Biochemist: The target is an HNH nuclease domain-containing protein from the PVC group, possibly just one domain of it, and the binder is a nanobody.

Target sequence: MYKHVLLDFQERKCFYCHDVLRGGIDVDHFIAWSRYPTDLGHNFVLAHPRCNNAKSDYLAAEQHLHKWAERNRLRSAELAERLRDANLPHENAASIRITEWAYEQVEKAHGQVWISDAEFQHLGVRWRELLVA

Starting nanobody: QVKLEESGGGSVQAGGSLRLSCAASGHVSSNSIMGWFRQVPGKEREGVARILRAIDYPWYADSVRDRFTISQDNAKNTVYLQMNSLKLEDTAIYYCTLILFNFGEKFSRLEVWGQGTQVTVSS

Structure prediction before any mutation:
Amino acid sequence: MYKHVLLDFQERKCFYCHDVLRGGIDVDHFIAWSRYPTDLGHNFVLAHPRCNNAKSDYLAAEQHLHKWAERNRLRSAELAERLRDANLPHENAASIRITEWAYEQVEKAHGQVWISDAEFQHLGVRWRELLVA
Amino acid sequence: QVKLEESGGGSVQAGGSLRLSCAASGHVSSNSIMGWFRQVPGKEREGVARILRAIDYPWYADSVRDRFTISQDNAKNTVYLQMNSLKLEDTAIYYCTLILFNFGEKFSRLEVWGQGTQVTVSS
């Protein structure tokens, strides 16, 4: 269900690595379900199974957060319309608040965020600017 | 060990109200999720309502959205489910749930479930 809507938004490319989605396509929770157990349309992205598996339940690094936040801010009405037309649950404000909460906890714990494959980095101190900008 | 103490269940006529309570014992971070699942015998458990306590953010299943209200008292580590306009379909065992998180080097979570509280709605 979510796959059809998101394919157009991502120009049929993986959210994380930007290569074309040809074979298997995962509907990935940007904030992993294990961290917040609710399915909201603004929390979904499409990714290769390999990228999804590598990310696991880590938070995504700032470059991914930036793209996610821009999609949900700049294209919020278009995305909401498409999700509504498909009768899919969504709530952009909730997705943003939950994401802010999740990143705050990792920041307080001095934790790592996922870049790609087996690459990680510590969460920077200016990630909040990505959510409001 | 964290344990959940549930109360407030019982029997009520359709259209009536009940209020469930669930108190968490021990040291429980406000960075936790509390709520309820319900189960009709022979069917799978379904989520009813939950709250992300740190930001006081509720979620409701569509079947209960305008009839049930989840709230919390953080000082007592207690959540409440006010159930109004009860229907026969709301008859179930209601399980309080608590999700605790460890946000350190390796993310992990712990789920704690209550023993369940019977709610029976009759015509």
């Amino acid at each position: 269900m979510y796959k059809h809507v998101l394919l157009d938004f991502q120009e049929r490319k993986c959210f994380y690595c930007h290569d074309v989605l040809r074979g298997g396509i995962d509907v990935d929770h940007f904030i992993a379900w294990s961290r917040y157990p609710t399915d909201l349309g603004h929390n979904f992205v499409l990714a290769h199974p390999r990228c999804n598996n590598a990310k696991s339940d880590y938070l995504a690094a700032e470059q991914h957060l930036h793209k996610w936040a821009e999609r949900n801010r700049l294209r919020s009405a278009e995305l909401a319309e498409r999700l509504r037309d498909a009768n899919l649950p969504h709530e952009n404000a909730a997705s943003i608040r939950i994401t802010e909460w999740a990143y705050e906890q990792v920041e307080k714990a001095h934790g790592q965020v996922w870049i790609s494959d087996a690459e990680f980095q510590h969460l920077g101190v200016r990630w909040r600017e990505l959510l409001v900008a | 060990q964290v344990k959940l103490e549930e109360s407030g269940g019982g029997s009520v006529q359709a259209g009536g109200s009940l209020r469930l309570s669930c108190a968490a014992s021990g040291h429980v971070s406000s960075n936790s999720i509390m709520g309820w699942f319900r189960q009709v015998p022979g069917k799978e458990r379904e989520g009813v309502a939950r709250i992300l306590r740190a930001i006081d953010y509720p979620w409701y299943a569509d079947s209960v959205r305008d009839r049930f209200t989840i709230s919390q008292d953080n000082a007592k580590n207690t959540v409440y489910l006010q159930m109004n306009s009860l229907k026969l379909e709301d008859t179930a065992i209601y399980y309080c749930t608590l999700i605790l998180f460890n946000f350190g080097e390796k993310f992990s979570r712990l789920e704690v479930w209550g023993q369940g509280t019977q709610v029976t709605v009759s015509s």

Where does it sit?

Structural biologist: On the target's helices and loops around residues 33 to 39 and 91 to 111. All structures and binding outcomes here are computed rather than measured. Numbering is sequential along each chain, with no antibody scheme.

Biochemist: The starting design is the current lead. Its I33, in CDR1, touches target Y36 and P37; F107, in CDR3, touches target S34, R35 and D57. Is binding lower or higher after I33L+F107V?

Structural biologist: Predicted to be much lower, with no reliable placement on the target. Valine probably cannot cover the ring's surface, though I33L may contribute.

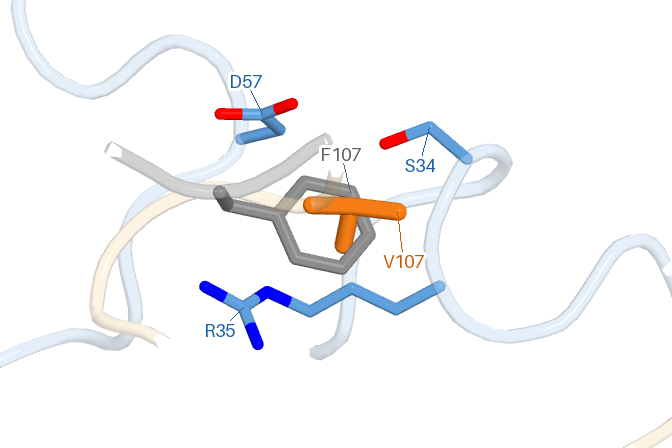
F107V beside target S34, R35 and D57, with the old side chain gray, the new orange and target residues blue. The close-ups each come from a single predicted structure, whose polar contacts are dashed; a bond that most other predictions lack is treated as absent in the text.

Biochemist: I99, in CDR3, only grazes target P37. Does binding rise after I99K+F107S?

Structural biologist: No, it falls steeply in the prediction, leaving the pose uncertain. Serine gives up the ring, and lysine may bring charge into a poorly solvated spot.

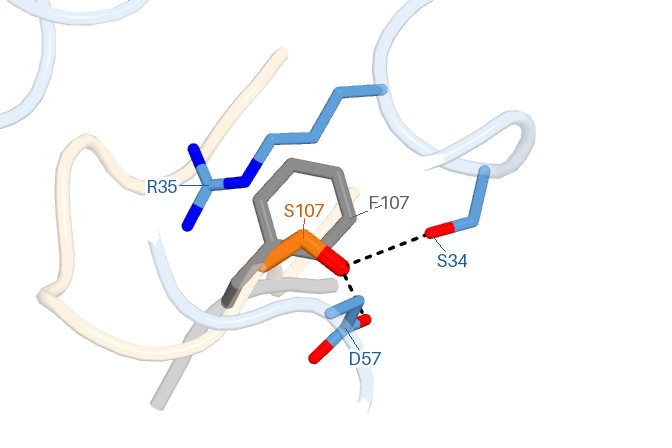
F107S with target S34, R35 and D57.

Biochemist: F103, in CDR3, rests on target W101 and Q105. Does F103Y+F107T help, hurt or do neither?

Structural biologist: It hurts predicted binding badly, and no dependable pose emerges. Shrinking binder position 107 is again a suspect, but so is the added tyrosine hydroxyl.

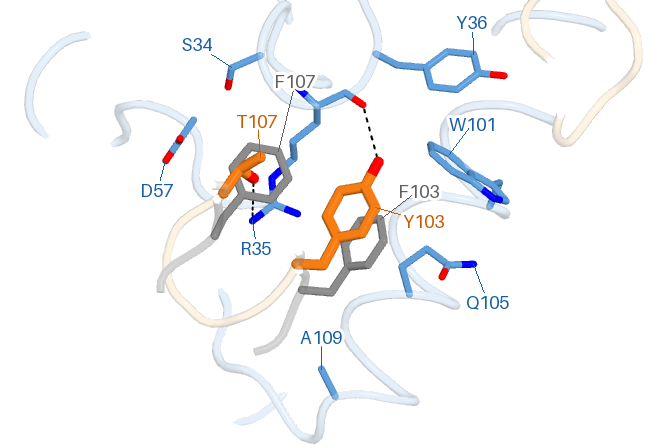
F103Y+F107T near target S34, R35, D57, W101 and Q105.

Biochemist: In CDR2, R50 lies against target P37, hydrogen-bonding to its backbone and to target T38. Binder Y57 hydrogen-bonds to target E91 and touches target A94 and I98. True or false: R50Y+Y57R binds about as well as the current lead?

Structural biologist: False; predicted binding is worse, and the placement is unclear. Arginine may suit that nonpolar helix patch poorly, especially near target R97.

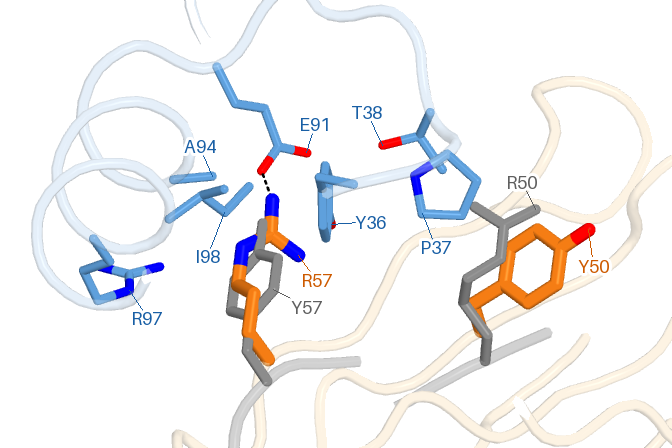
R50Y+Y57R around target P37, T38, E91, A94 and I98.

Biochemist: Suppose Y57L+F103V replaces the rings on target A94 and I98 and on target W101 and Q105. An upgrade?

Structural biologist: No, a predicted wash, so the current lead stays. Leucine keeps target A94 and I98 without the E91 bond, and valine keeps only target Q105. Binder N31 picks up packing on target W101, while binder F107 loses target D57. Apparently neither replaced ring is indispensable.

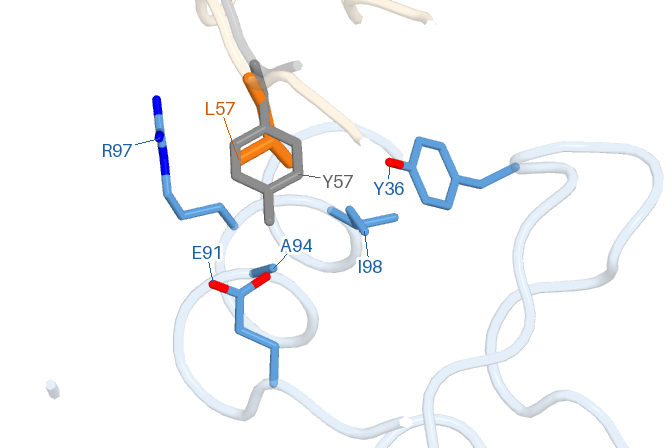
Y57L with target E91, A94 and I98.

Biochemist: I55, in CDR2, contacts target R97 and hydrogen-bonds to it through its own backbone. Is binding lower or higher with I55L+F107S?

Structural biologist: Far lower by prediction, with no settled pose. F107S recurs with a different partner, casting suspicion on it without clearing I55L.

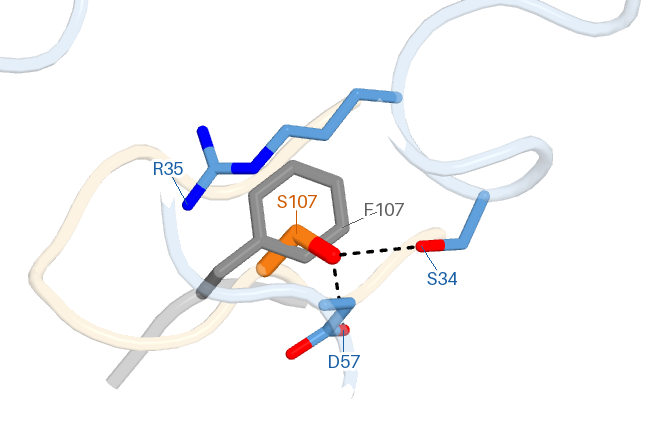
F107S next to target S34, R35 and D57.

Biochemist: N31, in CDR1, hydrogen-bonds to target W101 and Q105, which binder F103 also touches. Does N31I+F103Y raise binding?

Structural biologist: No, computed binding drops sharply and the pose is undetermined. Isoleucine's side chain cannot make those bonds, and the tyrosine hydroxyl may also fit poorly.

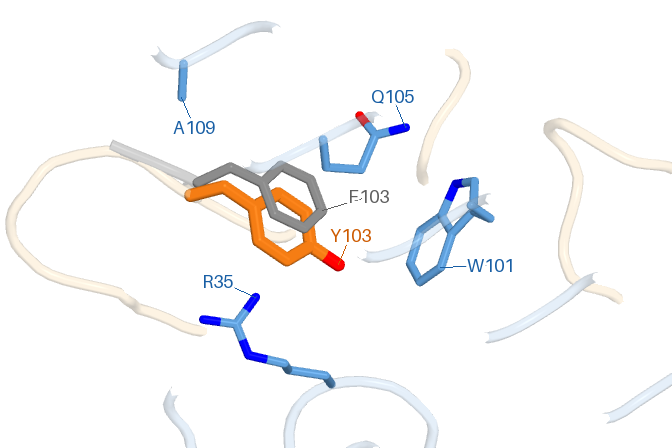
F103Y near target W101 and Q105.

Biochemist: G104, in CDR3, brushes target A109. How would you rate R50T+G104L?

Structural biologist: It hurts greatly in the model, which cannot place the mutant reliably. Threonine may be too short to reach target P37, and leucine may restrict a loop shape that glycine allows.

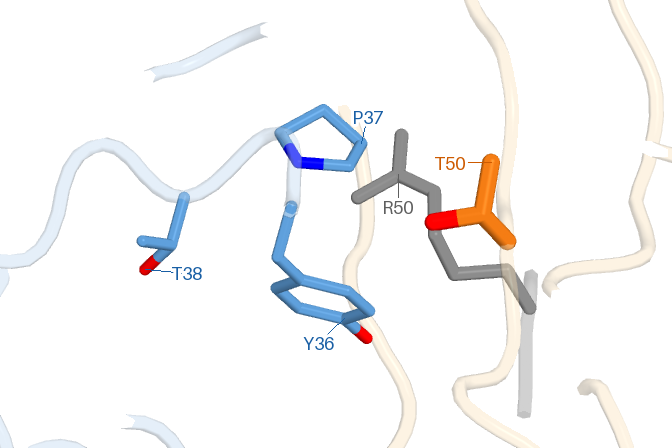
R50T with target Y36, P37 and T38.

Biochemist: R50N+I99V changes two binder residues beside target P37. I claim binding stays about equal.

Structural biologist: False; it is predicted to weaken, with no trustworthy pose. Both side chains shorten, perhaps leaving that proline less covered.

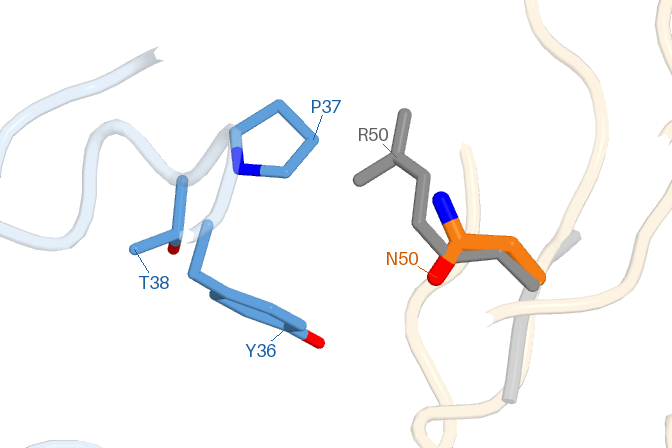
R50N with target Y36, P37 and T38.

Biochemist: R109, in CDR3, touches target S34 and hydrogen-bonds to its backbone. Would F107A+R109W be an upgrade?

Structural biologist: No, a large predicted downgrade, without a credible pose. Both mutations plausibly disturb the grip around target S34, one removing a ring and the other arginine's hydrogen-bonding tip.

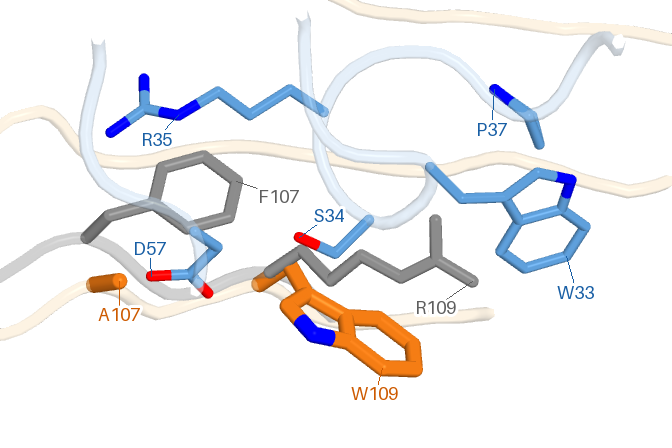
F107A+R109W, laid onto the earlier design's pose, near target S34, R35 and D57.

Biochemist: G104Q+R109K alters the binder near target A109 and S34. Lower or higher?

Structural biologist: Modelled binding is much lower, and the placement is doubtful. Lysine keeps the charge but lacks arginine's flat, multi-donor end. Losing glycine could matter too.

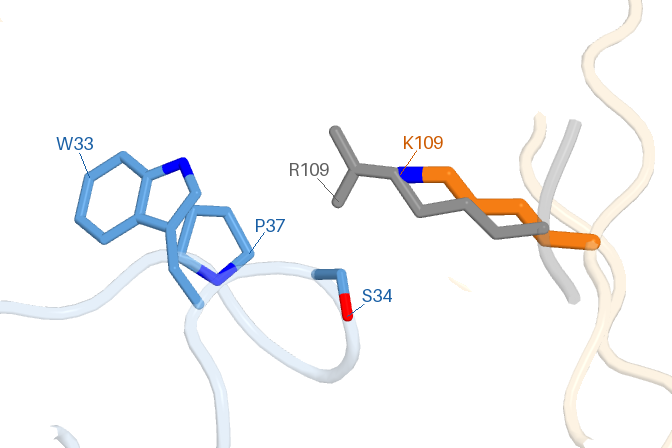
R109K near target W33, S34 and P37.

Biochemist: I33V+Y57I changes the residue on target Y36 and P37 and the one bonded to target E91. Does binding rise?

Structural biologist: Yes, it rises in the prediction, and this becomes the current lead. Binder V33 keeps only target Y36, while binder I57 packs against target A94, R97 and I98. Backbone hydrogen bonds to target Y36 appear from binder residues 50, 52, 57 and 59, although binder R50 loses its bond to target P37 and binder W59 leaves target T38. CDR2 seems to reseat around that tyrosine, but neither mutation is isolated.

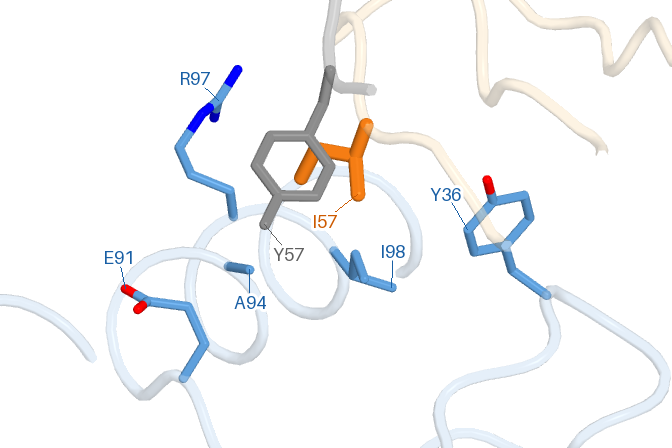
Y57I among target Y36, E91, A94, R97 and I98.

Biochemist: In this lead, binder F101, in CDR3, touches target W101, and binder G104 skims target A109 and G111. Does F101W+G104W help, hurt or do neither?

Structural biologist: It hurts predicted binding severely, and no clear pose forms. Two bulky indoles may crowd the loop.

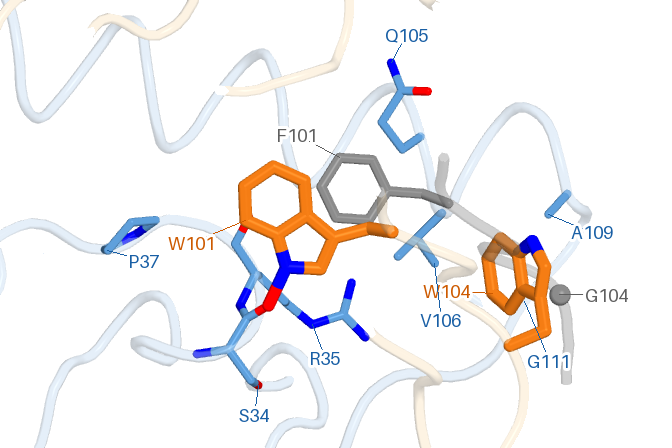
F101W+G104W near target R35, Q105, A109 and G111.

Biochemist: Binder R50 now has a backbone hydrogen bond to target Y36, and R109 still bonds to target S34. R50S+R109E binds about equally: true or false?

Structural biologist: False; it is predicted to bind far worse, with an unresolved pose. Glutamate cannot donate a hydrogen bond as arginine does, and serine offers little packing surface.

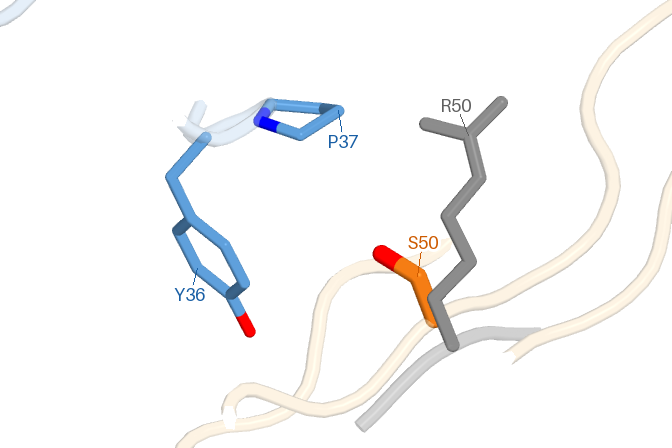
R50S beside target Y36 and P37.

Biochemist: E105, in CDR3, lightly touches target Y58, Q112 and H122. Would F101Q+E105H be an upgrade?

Structural biologist: No, a major predicted downgrade, with no firm placement. Glutamine may poorly replace the ring against target W101. Since the tryptophan mutant also loses, phenylalanine's particular shape may matter, though both carry second mutations.

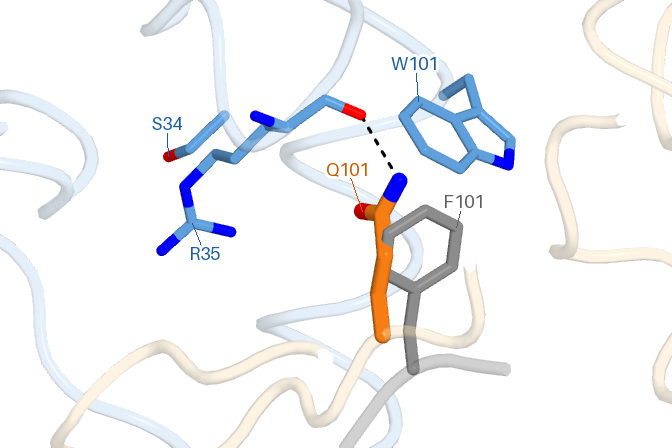
F101Q with target S34, R35 and W101.

Biochemist: In CDR2, L52 touches target Y36 and W101, with a backbone bond to the former, and A54 just reaches target W101. Is binding lower or higher after L52G+A54D?

Structural biologist: Higher, as predicted, making this the current lead. Glycine keeps the backbone bond, and aspartate packs against and hydrogen-bonds to target W101. Binder N31 trades its bond to that tryptophan for packing. Binder V33 gains target P37 and binder I55 gains target Y36, while binder R50 and W59 lose their bonds to Y36. Removing leucine may make room for the neighbours, but the mutations share the credit.

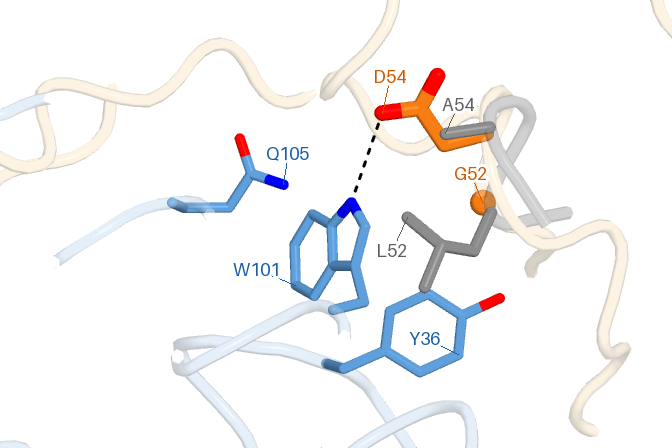
L52G+A54D with target Y36, W101 and Q105.

Biochemist: Binder F107 still touches target S34, R35 and D57, and R109 bonds to target S34. Does F107W+R109K raise binding?

Structural biologist: No, predicted binding falls a long way. Tryptophan keeps the same partners, but lysine makes no lasting target contact. That suggests charge alone cannot replace arginine, although tryptophan could carry its own cost.

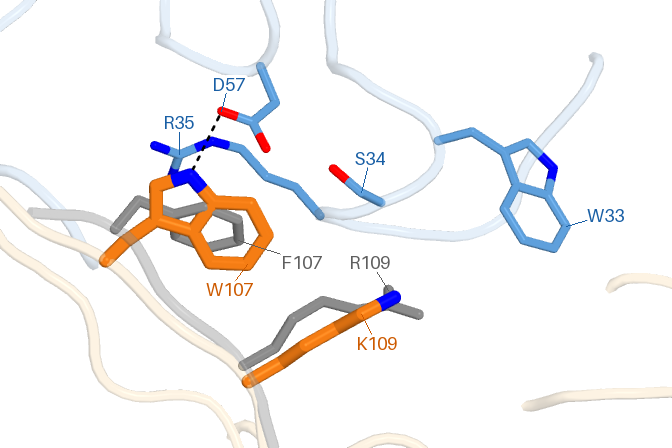
F107W+R109K beside target S34, R35 and D57.

Biochemist: Binder V33 touches target Y36 and P37, and binder R50 now just packs on P37. How does V33I+R50F rate?

Structural biologist: It helps predicted binding and becomes the current lead. The restored isoleucine keeps both partners, and phenylalanine covers target W33 as well as P37. Binder I57 adds packing on target Y36 and binder W59 regains target T38, while binder F107 loses target S34. A nonpolar ring plausibly suits this tryptophan and proline patch. The earlier tyrosine came with Y57R in a different background, so it says little against rings here.

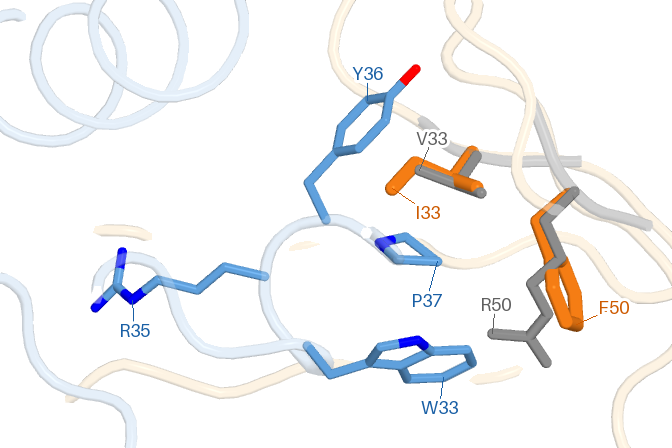
V33I+R50F with target W33, Y36 and P37.

Biochemist: Which design is best overall?

Structural biologist: That one, carrying R50F+L52G+A54D+Y57I relative to the start. Its predicted binding is far better and its modelled interface is confident.

Final nanobody: QVKLEESGGGSVQAGGSLRLSCAASGHVSSNSIMGWFRQVPGKEREGVAFIGRDIDIPWYADSVRDRFTISQDNAKNTVYLQMNSLKLEDTAIYYCTLILFNFGEKFSRLEVWGQGTQVTVSS

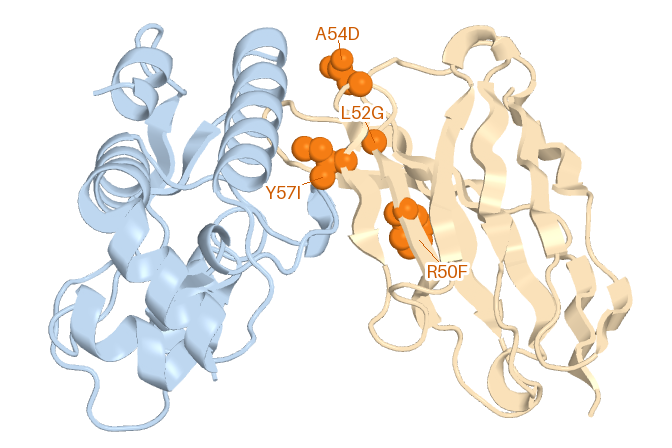
The whole final complex, with the target pale blue, the binder pale orange and side chains differing from the start as orange spheres.

Biochemist: So what does this target want?

Structural biologist: The predictions favor nonpolar cover for target W33, Y36 and P37, supplied by binder I33, F50 and W59, with backbone hydrogen bonds from binder G52 and I57 to target Y36. Branched aliphatic side chains at binder 55 and 57 suit the helix around target R97 and I98. Binder D54 accompanies G52 and packs on target W101, though its hydrogen bond is absent from the final model.

They also favor keeping binder N31 for its bond to target Q105, F101 and F107 against target R35, and R109 for the target's S34 backbone. Binder F103 covers target W101 and Q105, but valine seems tolerable there. Avoid short polar residues at binder 50, tyrosine at 103, bulk at 104, small residues at 107 and replacements for R109, even lysine. Every mutant pairs two mutations, so these preferences for single positions remain inferences.